# Mutating a nanobody against an archaeal B box-type domain

Target, a B box-type domain-containing protein from a Thermoprotei archaeon (possibly a single domain of it): MECEICGNSVKVVNVCKICGRVVCSYDFNKSKNICLACEMALCEICGTYLSIGYCKKCERLICEDCSVKVGAEYICRECMRYDHEKR

Starting nanobody: DVQLVESGGGLVQPGGSLRLSCAASGRISRSDVMGWFRQAPGKEREFVVAILRSVTRYDAVSLEGRFTISRDNAKNTVYLQINSLRPEDTAVYYCASASREGFLNARNEDYVAYWGQGTLVTVSS

A model of the two together, with the target as the first chain:
Amino acid sequence: MECEICGNSVKVVNVCKICGRVVCSYDFNKSKNICLACEMALCEICGTYLSIGYCKKCERLICEDCSVKVGAEYICRECMRYDHEKR
Amino acid sequence: DVQLVESGGGLVQPGGSLRLSCAASGRISRSDVMGWFRQAPGKEREFVVAILRSVTRYDAVSLEGRFTISRDNAKNTVYLQINSLRPEDTAVYYCASASREGFLNARNEDYVAYWGQGTLVTVSS
């Protein structure tokens, strides 16, 4: 069986709960049961959902639930709260 | 353009430790991948470790636990702490930066956008 991220042969397989990739232990987060590809795409605010883009202000990856769309851009809830407080 | 400058190499005894630094000049976004490769005498350059945000990946189990990568975005600097040094760790260590796609393809140098000049680590026998 080949790891779907790195291509190495594997004896012990792990299956990502988000995308279903079959991966080796080096490409798997056992605490979250997700593969590396999904882990690197998680929202940096909640840590739960996949990101939909970057915050315009702080450049963090953010999911739909943690973002506010302003024009064509996304701003995270934390940066949006700060902007409101400065007004 | 980005320039990467490594420092912290030197001669150490087996079992010793070193901390390598890689200072970046120019703009490296928070989402860019930073990492380390090494080239032992007479060998091909090989992947050691990479970091993207708080996610790290190491090339081999034997490196995990002895090598620790960290990143200081305010200083635009990445660090490699190397503990329990062994003679086989003797190599020129190269700092590298890559786009996000390079994180999934960390062993493939074709994804590296910028290289440092290298810093030599020698572990005496």

The site centred on the target's helical residues L36, A37, E39 and M40, flanked by Y26, D27 and E44 in loops and by Y54 and E59 to L61 in strands. The nanobody covered M40 with L52, R53 and R100, and with F103 and L104, which also reached L36. Residues are numbered sequentially along each chain, not by an antibody scheme.

All structures and outcomes here were computed, and none was tested by experiment. Each mutant was made from, and compared with, the best design up to that point, called the working design. Mutations always refer to the nanobody.

## S31L

S31, in CDR1, only grazed the target's Y54. With leucine there, computed binding went up, and the mutant became the working design. L31 rested against Y54, probably because its longer nonpolar side chain could reach the ring. Nanobody R30 gained a hydrogen bond to the backbone of target E59, while R100 lost one to that of target M40.

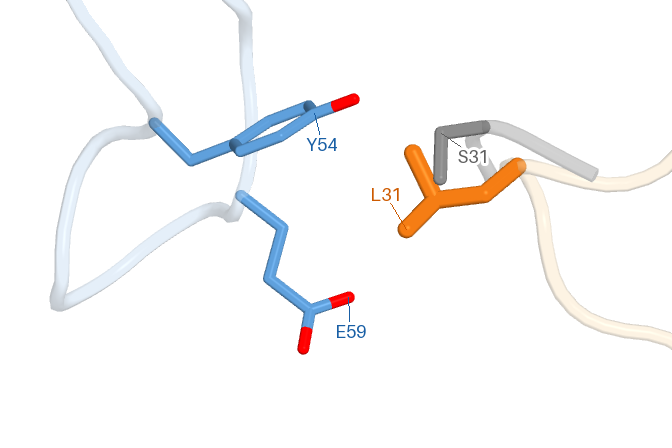
S31L beside target Y54 and E59, with the old side chain gray, the new one orange and target residues blue. Only one of the repeated predictions is pictured each time, with dashes for its possible hydrogen bonds; the text follows the consensus of the predictions, so the two can differ.

## D59S

D59, in CDR2, had no regular contact with the target. The serine mutant was inferior by the score and could not be placed reliably. The contacts do not explain this, though the aspartate may have supported the nanobody's own structure.

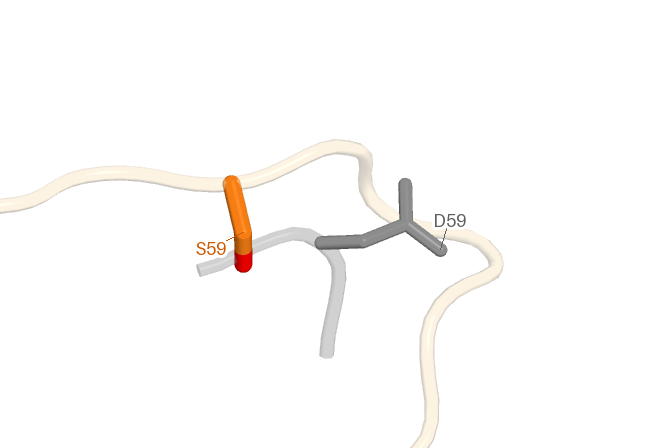
D59S, with no target residue near enough to draw.

## V55Q

V55, in CDR2, lay against the target's E39. Glutamine sent computed binding sharply down and left the binding mode uncertain. A longer, polar side chain may have fitted poorly against the helix.

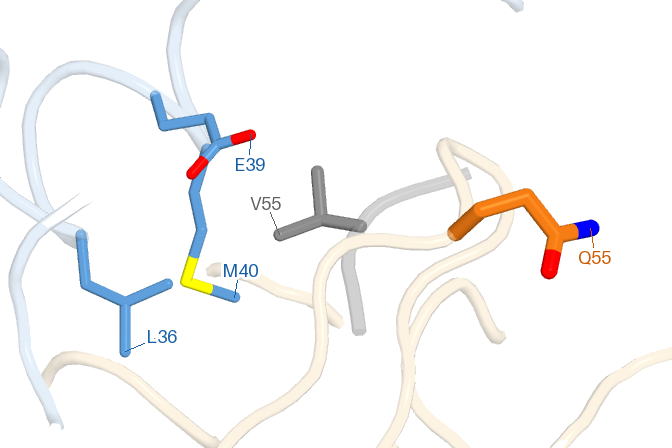
V55Q with target L36, E39 and M40.

## L31K + R57W + F103M + L104V

L31 touched target Y54, and R57, in CDR2, paired with target D27 and touched L36. In CDR3, F103 and L104 covered target L36 and M40, with L104 also reaching A37. The combination was inferior by the score.

The nanobody shifted. K31 still met Y54 and W57 lay on L36 and M40, but M103 only brushed M40 and V104 kept just A37. Nanobody V55 now reached M40, and R107 took over the salt bridge to D27. Thinner hydrophobic cover from CDR3 is a plausible cause, but no single mutation can be blamed.

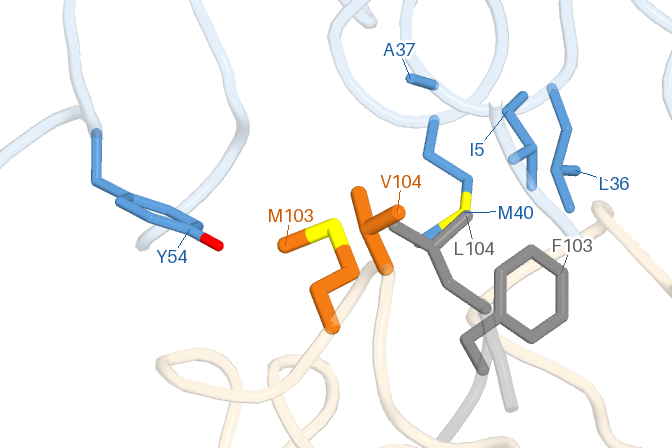
L104V and F103M with target I5, L36, A37, M40 and Y54.

## V55A

Here V55, the contact with target E39, was trimmed to alanine. Computed binding fell, and no dependable pose emerged. A lone methyl group was probably too small to fill valine's place.

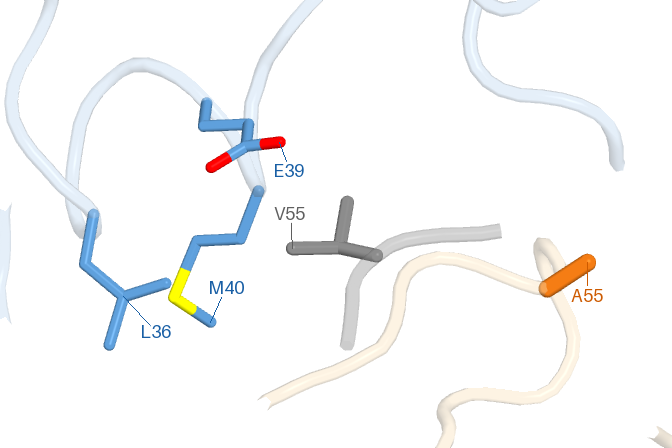
V55A laid onto the earlier design's pose, with target L36, E39 and M40.

## R53H

R53, in CDR2, formed a salt bridge with target E44, touched L61 and hydrogen-bonded to the backbone of M40. The histidine mutant proved superior by the score and was carried forward.

H53 gave up the salt bridge but kept the hydrogen bond, and it nestled against M40, E44 and L61. Nanobody R57 gained contact with target Y26, including a backbone hydrogen bond, and R30 settled against target E59. A compact ring may have suited this partly nonpolar spot, particularly as R30 already offered E44 a positive charge.

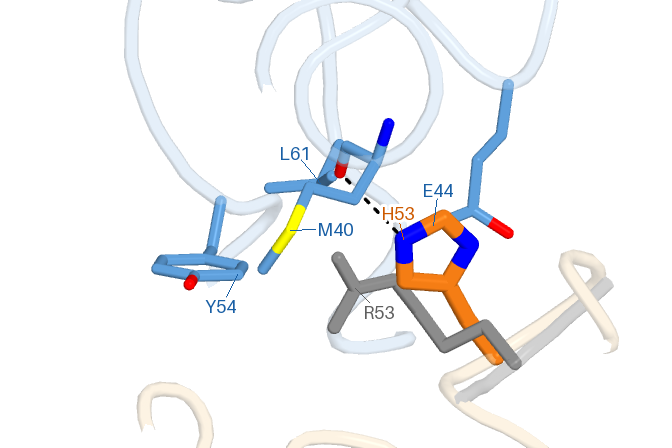
R53H with target M40, E44, Y54 and L61.

## V55A

In the design now carrying H53, V55 still leaned on target E39. Alanine lowered computed binding steeply, again without a trustworthy pose. The change at 53 had evidently not made valine's bulk dispensable.

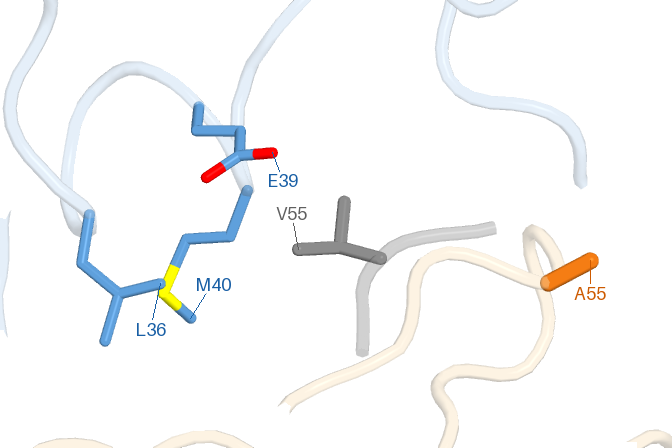
V55A superimposed on the earlier design's pose, beside target L36, E39 and M40.

## L31Y

L31 rested on the ring of target Y54. Tyrosine in its place was inferior by the score and made no lasting target contact.

The polar network rearranged: nanobody S29 bonded to target E59, and H53 and R100 to target E44. However, R30 lost its bonds to E44 and E59, and H53 its bond to the M40 backbone. The rigid ring probably could not sit where leucine had.

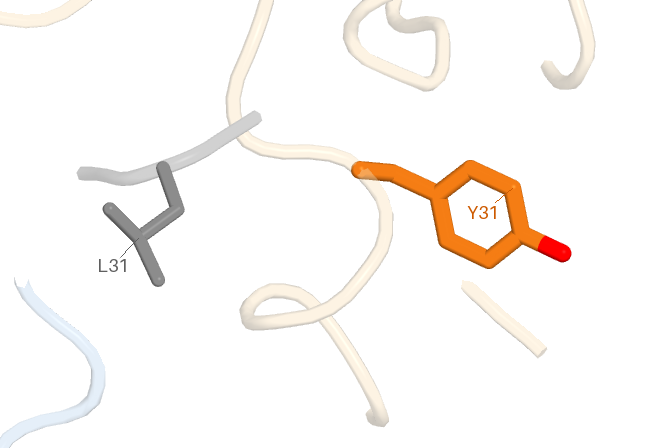
L31Y, with the old binder laid onto the new pose and no target residue near enough to draw.

## L31R + T56I + S99K + G102D

Of these residues, only L31 had a consistent target partner, Y54; T56 in CDR2 and S99 and G102 in CDR3 had none. Computed binding rose, and all four mutations entered the working design.

R31 kept the Y54 contact and added a salt bridge to target E59, while the other three stayed out of contact. Nanobody L104 reached target I5, although R30 lost its backbone bond to E59 and H53 its side-on contact with M40. Arginine, with a hydrocarbon stem and a charged tip, plausibly served both Y54 and E59, but its contribution was not isolated.

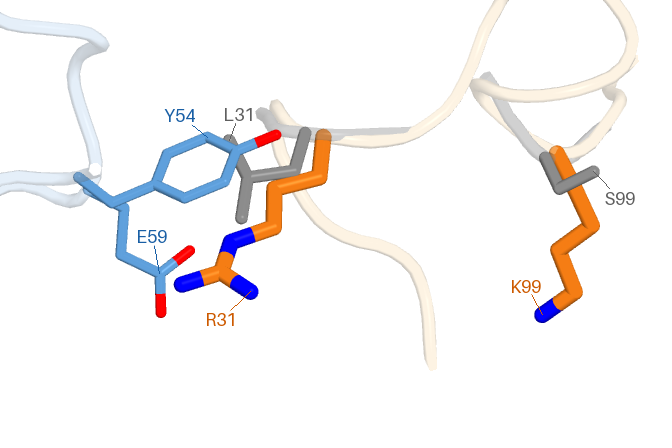
L31R and S99K with target Y54 and E59.

## R107E

R107, in CDR3, lay along target Y26. Reversing its charge brought computed binding down. E107 made no persistent contact, probably lacking arginine's reach and its ability to stack on an aromatic ring.

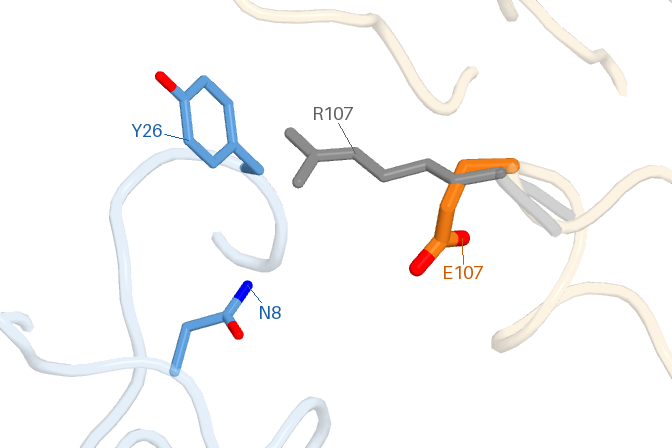
R107E with target N8 and Y26.

## Y58H

Nanobody Y58, in CDR2, only skimmed target Y26. The histidine mutant was about level by the score and was not adopted. H58 made the same faint contact, suggesting that a smaller ring could do the same job.

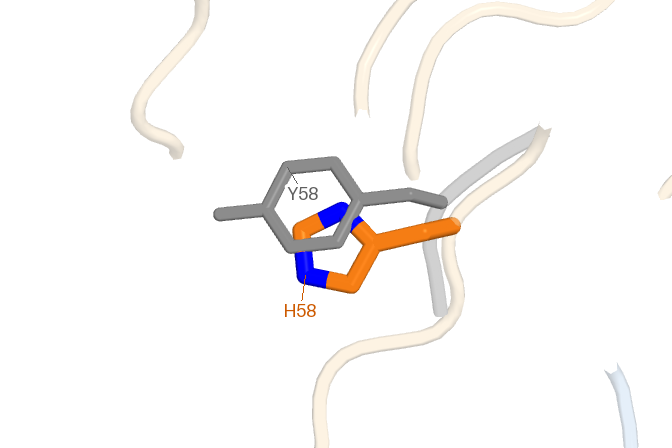
Y58H, with no target residue within drawing range.

## F103D

F103 covered target L36 and M40. Aspartate made the design inferior by the score. D103 reached only M40, nanobody R100 lost its hold on M40, and L104 left target I5, although R30 regained its backbone bond to target E59. A short, charged side chain was probably a poor cover for this hydrophobic patch.

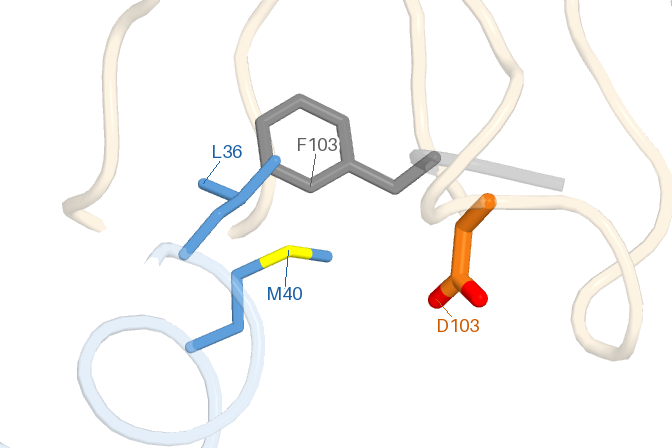
F103D with target L36 and M40.

## V55K

Lysine put a positive charge at the position where V55 touched target E39. Computed binding dropped heavily, and the model found no convincing placement. Any attraction to the glutamate apparently failed to make up for losing valine's compact shape.

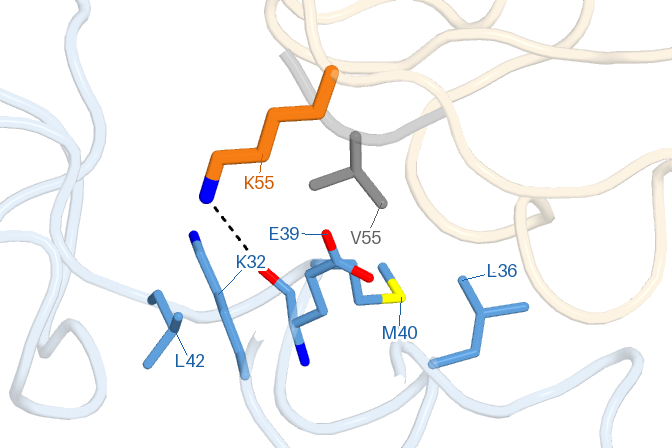
V55K with target K32, L36, E39, M40 and L42.

## R107H

Histidine replaced R107, the neighbour of target Y26. This mutant was inferior by the score. H107 found no regular partner, perhaps because it was too short to reach the tyrosine.

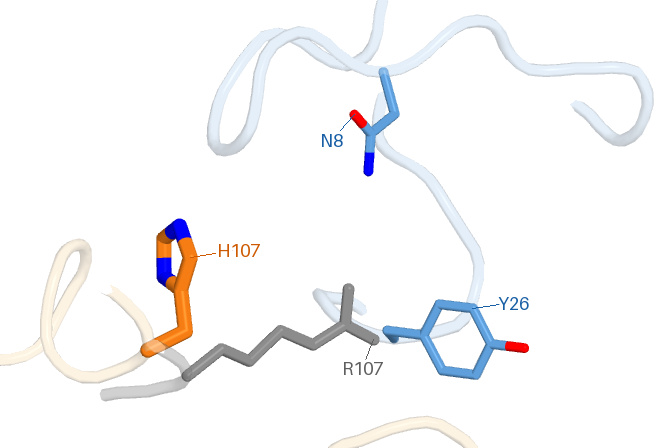
R107H with target N8 and Y26.

## V55S

Serine offered a small polar group where V55 met target E39. The mutant was far inferior by the score, and S55 did not engage the target.

Nanobody I56, Y58 and V61 picked up target M40, L36 and Y26 respectively, while R57 left L36 and R107 left Y26. This suggests that valine had helped to hold CDR2 in register against the helix.

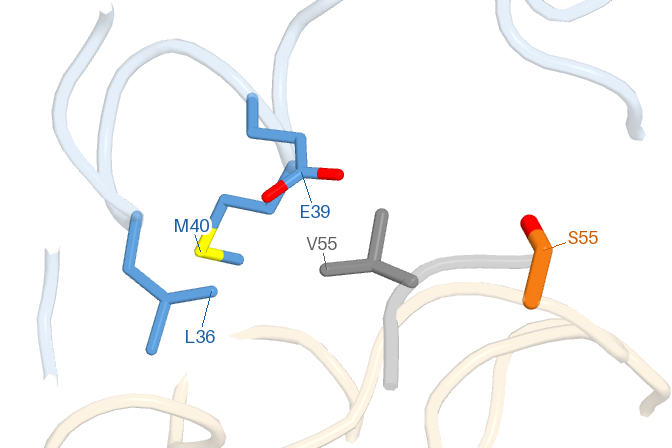
V55S with target L36, E39 and M40.

## R107Y

Tyrosine brought an aromatic ring to the position where R107 met target Y26. Computed binding declined. Y107 merely brushed target C6, and nanobody F103 lost target L36, although R30 recovered its backbone bond to target E59. Size alone apparently could not substitute for arginine's long, flexible, positively charged side chain.

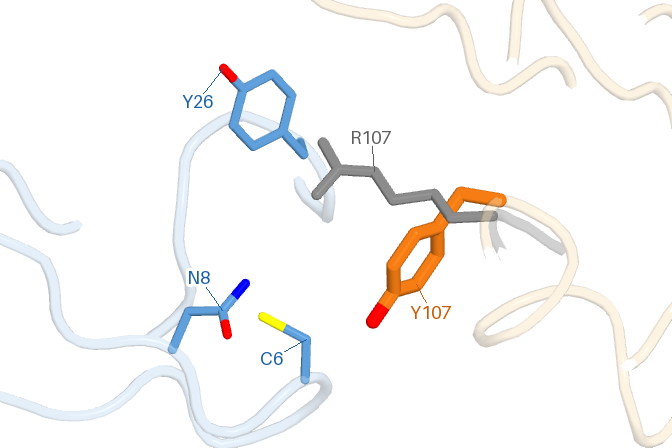
R107Y with target C6, N8 and Y26.

## R30W

R30, in CDR1, formed a salt bridge with target E44 and touched target E59 and R60. Tryptophan left computed binding essentially unchanged, so arginine stayed. W30 hydrogen-bonded to E44 and lay against E44 and R60, which may have offset the lost charge pair.

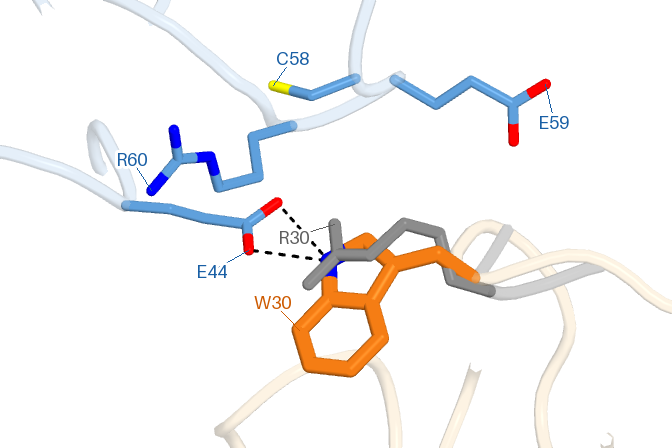
R30W with target E44, C58, E59 and R60.

## Y58I

Nanobody Y58 had only its faint contact with target Y26. With isoleucine, computed binding went far down.

I58 met target L36, and nanobody I56 moved onto target E39 and M40 while V61 reached Y26. Meanwhile V55 lost E39, R57 lost L36 and R107 lost Y26. The pattern resembled that of V55S, suggesting that a branched side chain here disturbed the seating of CDR2.

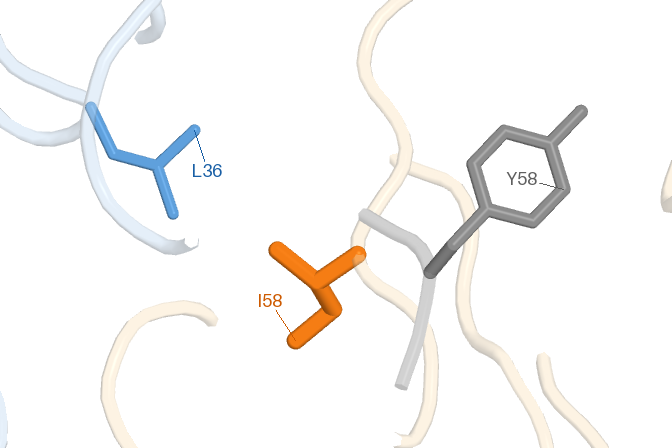
Y58I with target L36.

## Y58F

Phenylalanine removed just the hydroxyl from Y58, which still skimmed target Y26. The mutant was superior by the score and became the working design. F58 made the same light contact, and nanobody R30 regained its hydrogen bond to the backbone of target E59. Keeping the ring probably preserved the loop's seating, but the contacts do not show why losing the hydroxyl helped.

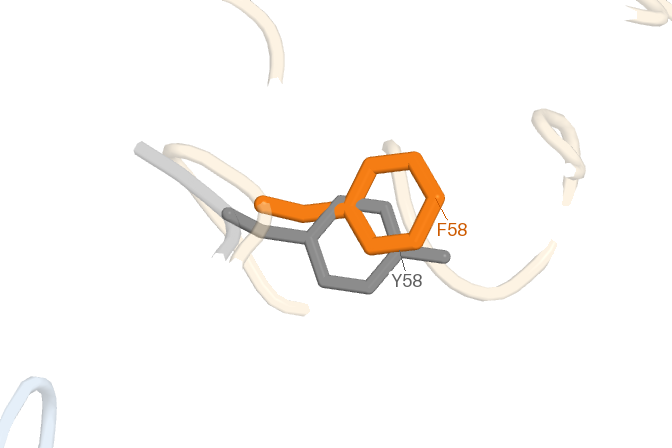
Y58F, with no target residue close enough to show.

## The resulting design

The best design overall carried S31R + R53H + T56I + Y58F + S99K + G102D. It was far superior to the start by the score, and its predicted interface was of moderate confidence.

Final nanobody: DVQLVESGGGLVQPGGSLRLSCAASGRISRRDVMGWFRQAPGKEREFVVAILHSVIRFDAVSLEGRFTISRDNAKNTVYLQINSLRPEDTAVYYCASAKREDFLNARNEDYVAYWGQGTLVTVSS

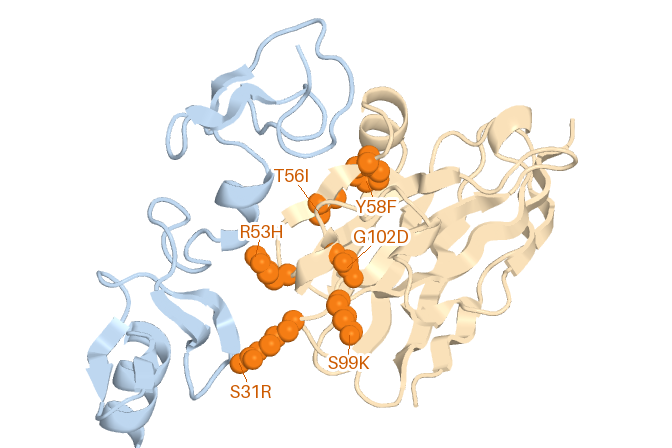
The whole final complex, with the target pale blue, the nanobody pale orange and side chains that differ from the start as orange spheres.

## What the target wants from a binder

The predictions favored hydrophobic cover over target L36, A37 and M40, supplied by nanobody L52, F103 and L104. They also favored hydrogen bonds to exposed target backbone: H53 and R100 to M40, R57 to Y26 and R30 to E59. Histidine was preferred to arginine at 53.

At the edges, long positive side chains suited the target's acidic and aromatic residues. Nanobody R30 paired with E44, though tryptophan served about as well. R57 ended up paired with E39, and R107 lay against Y26. Position 31 favored a flexible side chain that reached target Y54, either leucine or, in a combined mutant, arginine.

Two modest contacts mattered more than their size suggested. Nanobody position 55 needed valine's compact, branched shape, as all replacements tried lowered predicted binding. Position 58 needed a flat ring, with phenylalanine the best tested.

The predictions argued against aspartate at nanobody position 103, tyrosine at 31, isoleucine at 58, and glutamate, histidine or tyrosine at 107. They also cautioned against treating a residue as free to change because it did not touch the target, as D59S showed.